# Designing a minibinder against a cupin domain-containing protein

The target was a cupin domain-containing protein.

Target sequence: MKHITIEQADSAAQSMGTEHFSGAATGAPLHRSDAPHAVNASLVRFERGVQNNWHRHEGGQLLHVVEGEGWVQARSAAPIRLRPGDSVSTAGAEEHWHGATAQSSMAHLAFSLGETEWLEPSPPQT

Starting binder sequence: SFSLEEYKESFQELIEFLKEEYEEKHGDDSYDEIFDFFSEAIENSDSVDDMFNLMRILLLIILKH

This is the structural model for those sequences.
Amino acid sequence: MKHITIEQADSAAQSMGTEHFSGAATGAPLHRSDAPHAVNASLVRFERGVQNNWHRHEGGQLLHVVEGEGWVQARSAAPIRLRPGDSVSTAGAEEHWHGATAQSSMAHLAFSLGETEWLEPSPPQT
Amino acid sequence: SFSLEEYKESFQELIEFLKEEYEEKHGDDSYDEIFDFFSEAIENSDSVDDMFNLMRILLLIILKH
């Protein structure tokens, strides 16, 4: 089992690239295992206005906001504003996106179960 | 797809990760009973939704603002 602390996270941060993110975001891997299913913990930082694409996690995802303000949206639902201390769960296979608001950066912990399937870009929020 | 038991295994792994993070940050084991309570609650759960709710509550308790 591989593990780094949340306090060490920024030293391990890596660019998420732009294939599935609308701009600059970083992910710091905190925990990962692969058997029998992937179990991931990470600290993710979005620059102001940056959103990821629609996606789903085979077993679902927990998010916990630690800094800034963001959005999360499930299909056929309105976007929900996220603030520090907010936690969100998405069910297995539930399609969603999340990211920073147009006015703030945002950072959250992510606990993701199973494989990720990336989909189309999310609608820009104002 | 995830079975109920696979969810339990995955959440137990996350609880252990969170426990190690807490002990590292705070230099003690003062919350061991809280982690034990949530580990037991996950193990006895019959509902995936309840397990996600339990994990959100645990995060609220250990990641105070």

Every structure described here was computed, and each mutation's effect was judged by comparing predicted interfaces rather than by experiment.

## 1. R56L and L59I

The first candidate combined R56L and L59I in the binder's third helix and was predicted to weaken binding severely. R56 had lain against target L62, S87 and V88 and formed a hydrogen bond with S89. Leucine still touched L62 and S89, but its side chain could not supply that bond. At position 59, isoleucine kept the contact with target F111 and added H64.

Elsewhere, binder M55 lost target L62, F17 lost F111 and E13 no longer packed against H31, while binder E9 gained P36. The disturbance thus reached the first helix, although this candidate could not show which mutation caused it. The starting design remained the parent sequence.

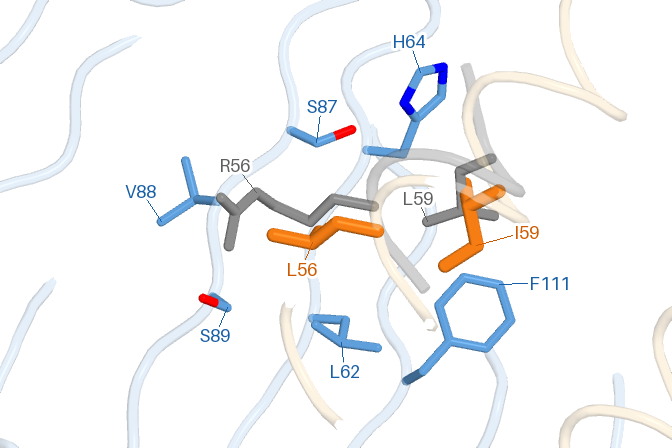
R56L and L59I near target L62, H64, S87, V88, S89 and F111, with old side chains in gray, new ones in orange and target residues in blue. The close-ups each come from a single predicted structure, whose polar contacts are dashed; the discussion ignores those that don't recur across predictions.

## 2. L14I

L14I, in the first helix, was computed to be favorable. Both leucine and isoleucine packed against target V39 and F111, hydrophobic strand residues that suit a nonpolar partner. Since the partners did not change, the contacts alone did not explain the gain. Isoleucine branches closer to the backbone and may have fitted the same space more snugly. This candidate became the parent sequence.

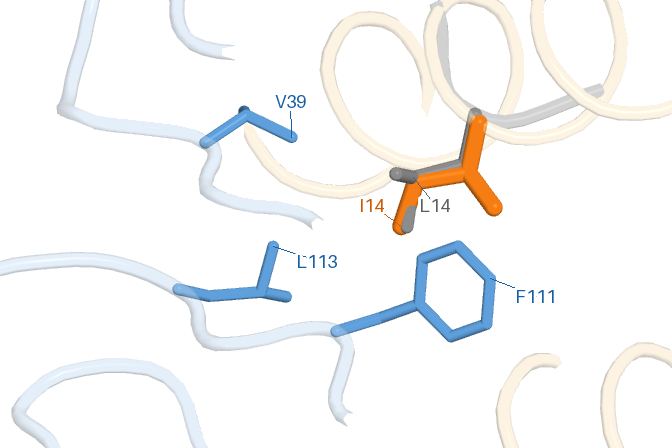
L14I beside target V39, F111 and L113.

## 3. Y7R and E16R

Together, Y7R and E16R left predicted affinity essentially unchanged. In the first helix, Y7 had formed a hydrogen bond with the backbone of target G59 and rested against G59 and L113. Arginine preserved both interactions with G59 but gave up L113. Position 16 made no consistent contact with the target as either glutamate or arginine. The retained backbone bond may explain why the loss of the ring was tolerated. Neither mutation was kept.

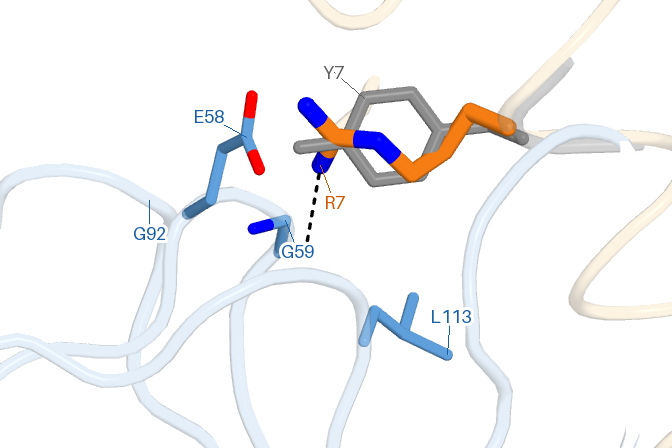
Y7R with target E58, G59, G92 and L113.

## 4. F2Y

Predicted affinity decreased sharply with F2Y. F2 sat in the binder's N-terminal loop, with its ring among target H37, E58, G59, L113 and G114. Tyrosine kept most of this packing, but its contact with G114 became a hydrogen bond to that residue's backbone.

Farther along the binder, E13 lost its hydrogen bond to target H31 and its packing against H31 and V39, while E9 picked up P36. Accommodating the extra hydroxyl may have shifted the first helix, at a cost the new bond did not repay. The parent sequence kept F2.

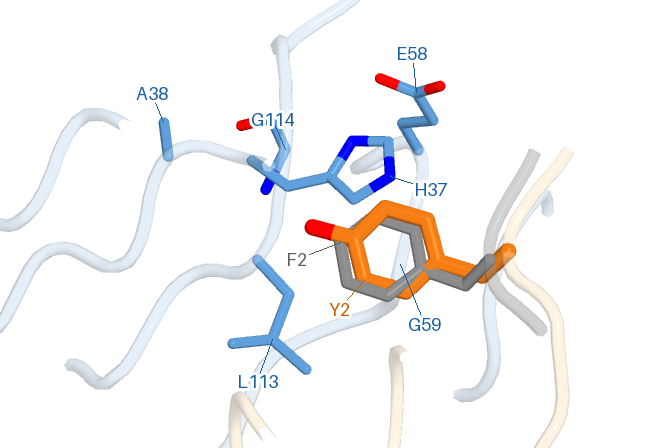
F2Y among target H37, A38, E58, G59, L113 and G114.

## 5. E9H and L18F

The pair E9H and L18F, both in the first helix, was predicted to be harmless, with no real benefit. E9 had only grazed target P36, and histidine found no lasting partner. L18 had been at the edge of contact with target F111, whereas the larger phenylalanine packed against both F111 and L109.

Meanwhile, binder E13 lost its packing on target H31, and F17 lost A41. These losses may have offset the added hydrophobic contact, though the effects of the two mutations could not be separated. The candidate was set aside.

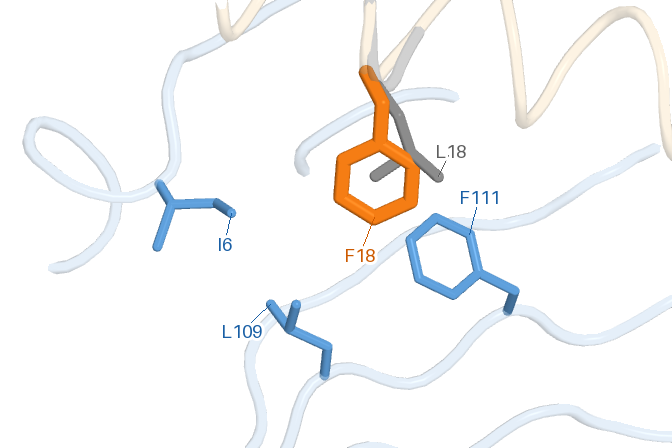
L18F near target I6, L109 and F111.

## 6. L59V

L59V was predicted to weaken binding. Leucine had reached from the third helix to target F111, while the shorter valine touched H64 instead. Binder F52 and M55 also lost their contacts with target L62, although R56 gained one. Valine was probably too small to cover this hydrophobic patch while leaving its neighbors well seated. L59 stayed in the parent sequence.

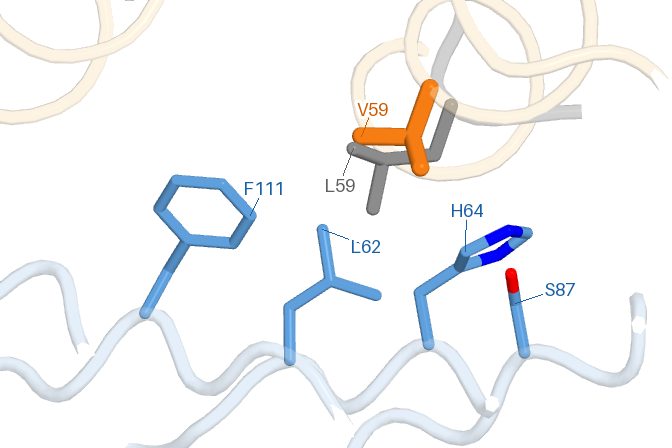
L59V facing target L62, H64, S87 and F111.

## 7. E9I

For E9I, the predicted effect was positive. The glutamate in the first helix had brushed target P36, and isoleucine had no persistent contact with the target at all. The only other change was that binder F17 lost target A41, so the contacts did not account for the improvement. An indirect effect on the helix was possible. Simple charge removal was a less convincing explanation, because E9H had brought no gain when paired with L18F. E9I was carried forward alongside L14I.

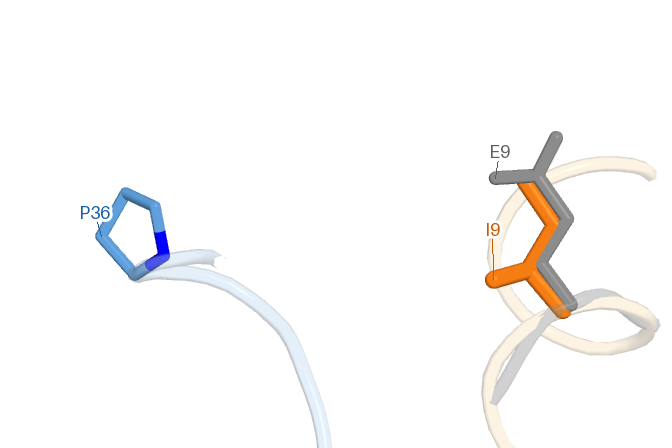
E9I near target P36.

## 8. R56L

On its own, R56L was computed to be neutral. Arginine had lain along target S87, V88 and S89 and formed a hydrogen bond with S89. Leucine lost the bond but kept the packing and added target L62, so hydrophobic contact may have compensated for the polar interaction.

This suggested that R56L alone had not caused the large loss in the first candidate, although the parent sequence had changed since then. R56 was retained.

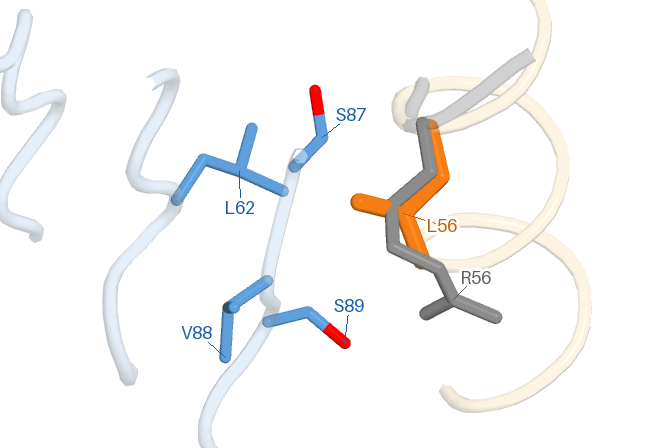
R56L against target L62, S87, V88 and S89.

## 9. E21H

E21H made no appreciable difference to predicted binding. Late in the first helix, E21 had formed a hydrogen bond with target H3 and touched T5 and I6, near the target's N-terminus. Histidine kept only the contact with I6. The bond to H3 therefore appeared dispensable, as can happen when water competes for the same polar groups. The parent sequence was unchanged.

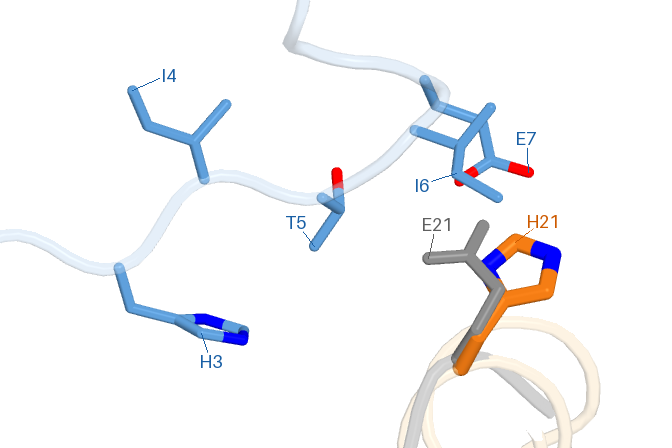
E21H beside target H3, I4, T5, I6 and E7.

## 10. L59Q

L59Q was computed to be unfavorable. In the current parent sequence, L59 packed against target L62. Glutamine gave up that contact and formed a hydrogen bond with target S87. Binder L18 gained contact with target F111, and L60 with S87, yet these additions did not make up the difference. Together with the valine result, this suggested that position 59 needed enough nonpolar bulk and that a hydrogen bond was a poor substitute. The mutation was dropped.

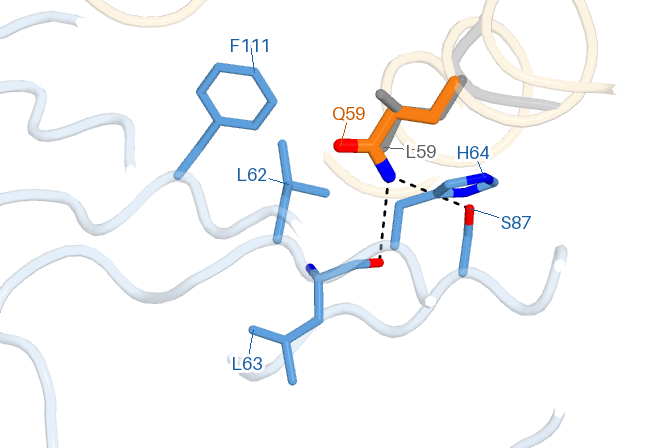
L59Q with target L62, L63, H64, S87 and F111.

## 11. F2S

F2S was predicted to be very harmful. The binder could no longer be placed on the target with confidence, so no new contacts could be assigned. Serine removed the ring that had spanned target H37, E58, G59, L113 and G114, presumably leaving that site largely empty. Since tyrosine had also fared badly, the site seemed to require a close match to phenylalanine in both size and polarity. F2 was kept.

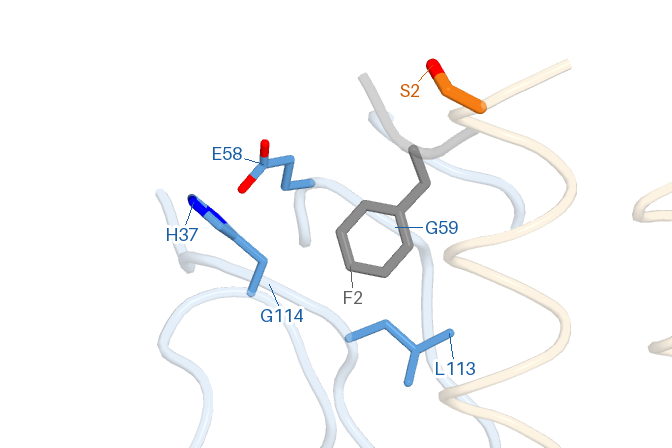
F2S, laid onto the parent sequence's pose, with target H37, E58, G59, L113 and G114.

## 12. L18R

With L18R, the predicted effect was strongly negative, and again no reliable binding pose emerged. L18 had made only marginal contact with target F111, but phenylalanine at this position had reached both L109 and F111 in a candidate that held its ground. Arginine probably brought a charge into hydrophobic surroundings, or disturbed the binder's own packing. A light contact with the target did not mean that a position was free to vary. The candidate was discarded.

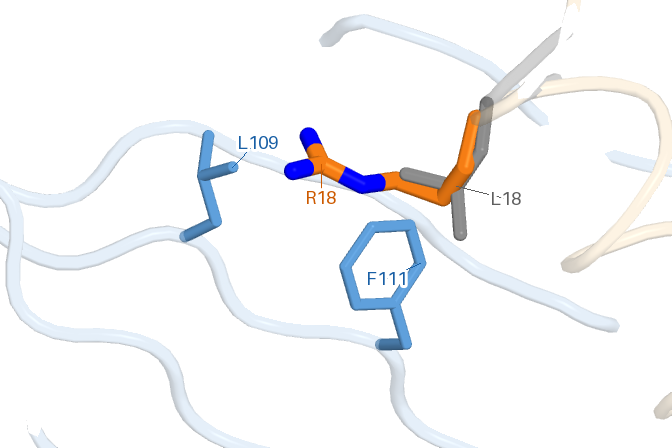
L18R near target L109 and F111.

## 13. L59A

L59A was predicted to weaken binding greatly. Leucine's packing against target L62 disappeared, and alanine only skimmed H64 and S87. Binder L18 gained target F111, while E21 lost I6. Alanine removed more of the side chain than valine had and incurred a larger penalty, albeit in a different parent sequence. That pattern supported the inference that this position filled space against the target's strands. Leucine was retained.

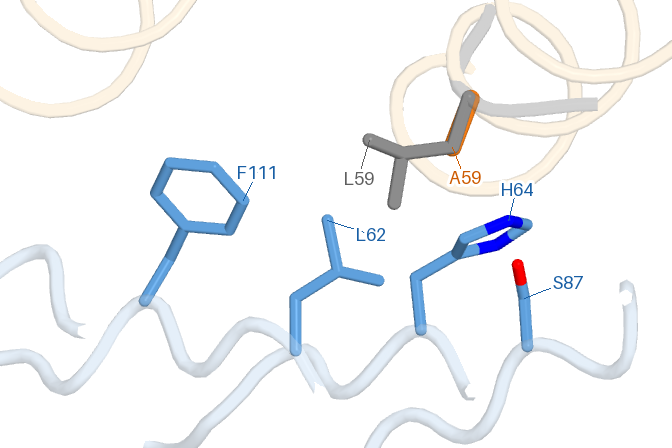
L59A facing target L62, H64, S87 and F111.

## 14. E21D and L60T

Predicted affinity increased when E21D and L60T were introduced together. The shorter aspartate kept the packing against target T5 and I6, but exchanged the hydrogen bond to H3 for one to the backbone of I6. In the third helix, L60 had scarcely reached target G85 and S87, whereas threonine formed a hydrogen bond with S87. Binder F11 also gained target L62, and F17 gained I6.

Both short polar side chains seemed suited to the nearby polar groups, and unlike L59Q, L60T reached S87 without sacrificing substantial packing. Neither mutation was tested alone, so the credit belonged to the pair. Both entered the parent sequence.

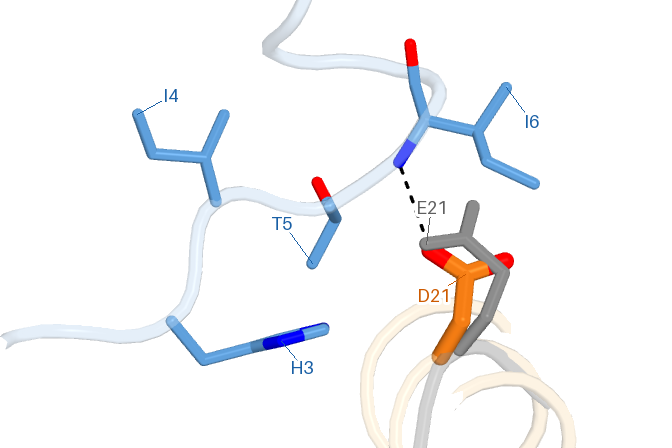
E21D beside target H3, I4, T5 and I6.

## 15. R56K

The predicted effect of R56K was negligible. Lysine reproduced arginine's packing along target S87, V88 and S89 and its hydrogen bond to S89, as might be expected of another long, positively charged side chain. Binder S10 gained a hydrogen bond to the backbone of target H37, while E6 lost its packing on H37 and both F11 and L59 lost target L62. These shifts gave no net advantage, and R56 stayed.

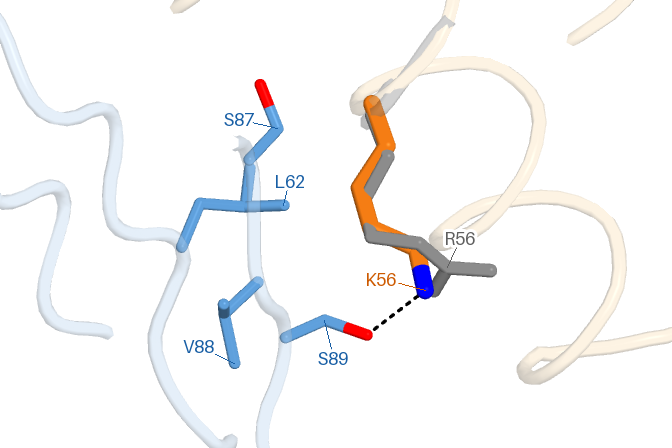
R56K along target L62, S87, V88 and S89.

## 16. R56L in the updated parent sequence

Tested with D21 and T60 in place, R56L was again predicted to be harmless. Leucine kept the packing along target S87, V88 and S89 and added L62, while losing the hydrogen bond to S89. Binder F11 lost target L62, and L59 lost both L62 and F111. Arginine, lysine and leucine could all lay nonpolar carbon atoms along this strand, which probably mattered more than charge. The mutation was not adopted.

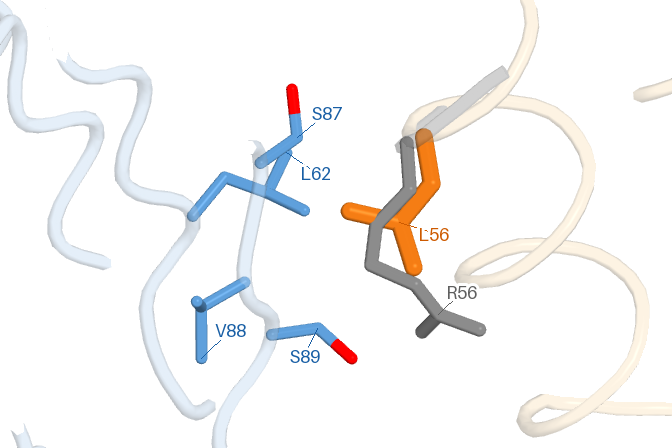
R56L next to target L62, S87, V88 and S89.

## 17. L59I

L59I alone left predicted binding about where it had been. Isoleucine preserved leucine's contacts with target L62 and F111 and added H64. Binder L63 also reached target I6, and K64 reached G85. Unlike valine, alanine or glutamine, isoleucine matched leucine in both size and hydrophobicity, which likely explained the tolerance.

Each mutation from the first candidate had now proved neutral separately. Their severe joint effect could have arisen from the combination or from the earlier parent sequence. L59 was kept.

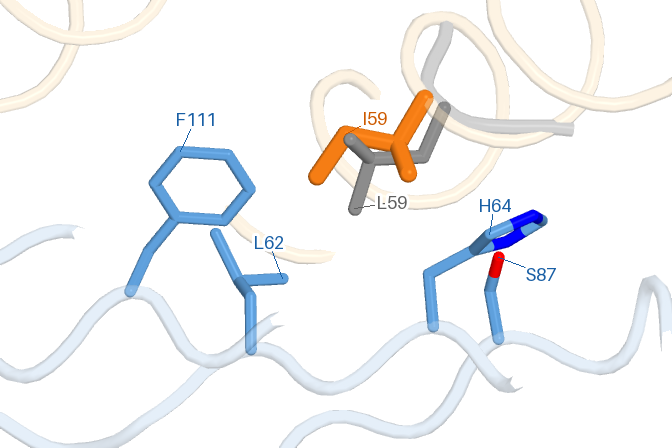
L59I against target L62, H64, S87 and F111.

## 18. S10A and F38H

Combining S10A with F38H was computed to be neither favorable nor unfavorable. In the first helix, S10 had been just within reach of target V39 and L113, and alanine packed against L113, a reasonable partner for a methyl group. Position 38, in the second helix, had no regular contact with the target before or after the change. The small addition to the interface brought no evident gain, and neither mutation was carried forward.

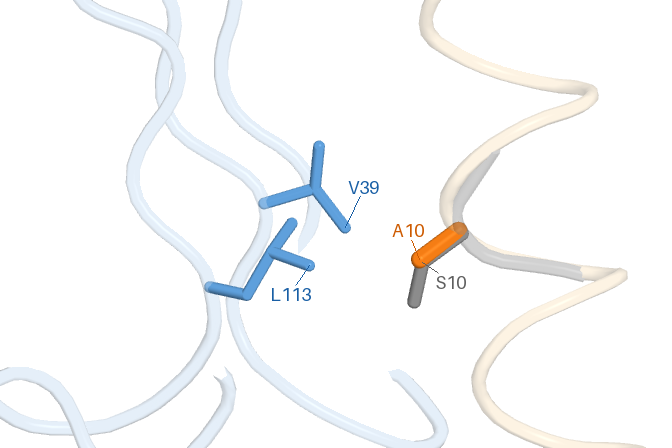
S10A near target V39 and L113.

## 19. S10A

By itself, S10A had no meaningful effect on predicted affinity. Alanine, like serine, made only glancing contact with target V39 and L113, while binder F17 regained target A41. The serine hydroxyl thus seemed unnecessary, and there was no sign that F38H had masked a benefit in the previous candidate. The parent sequence kept S10.

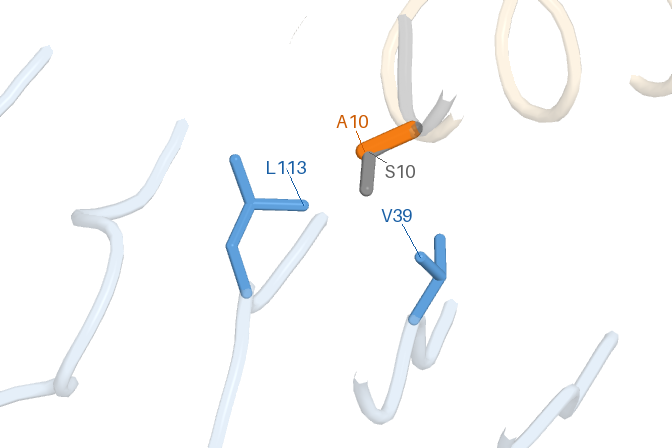
S10A alone, beside target V39 and L113.

## The final design and what the target favored

The best design carried E9I, L14I, E21D and L60T. It was predicted to bind far more strongly than the starting design, and its interface was modelled with confidence.

Final binder sequence: SFSLEEYKISFQEIIEFLKEDYEEKHGDDSYDEIFDFFSEAIENSDSVDDMFNLMRILLTIILKH

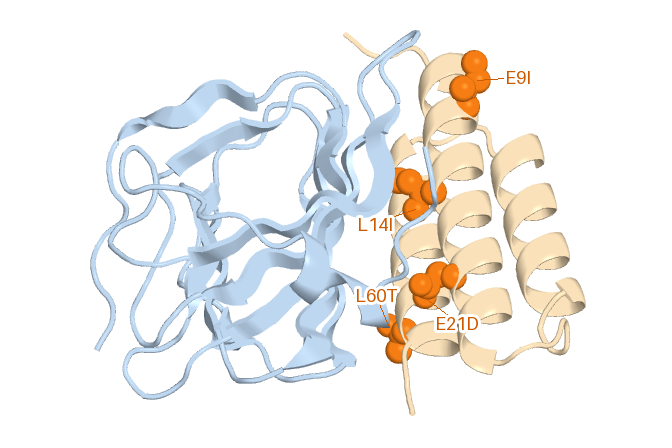
The final complex, with the target in pale blue, the binder in pale orange and the side chains that differ from the start as orange spheres.

The predictions favored hydrophobic coverage of target V39, L62, F111 and L113 by the binder's first and third helices, with F2 seated between the loops bearing target H37, E58 and G114. Position 2 did best as phenylalanine and position 14 as isoleucine. Position 59 called for leucine or isoleucine, and position 18 accepted leucine or, in a paired change, phenylalanine. Binder F11, F17, F52, M55 and L63 completed the packing but were never varied.

Around that core, the predictions favored the short polar pair D21 and T60, bonded to the backbone of target I6 and to S87, along with I9 for reasons the contacts did not reveal. Position 56 tolerated arginine, lysine or leucine, position 10 took serine or alanine, and both residues tried at position 7 bonded to the backbone of target G59. The changes predicted to be worth avoiding were enlarging or shrinking F2, placing arginine at 18, making 59 small or polar, and combining R56L with L59I, at least in the starting design. New hydrogen bonds did not rescue predicted binding when they came at the expense of hydrophobic fit.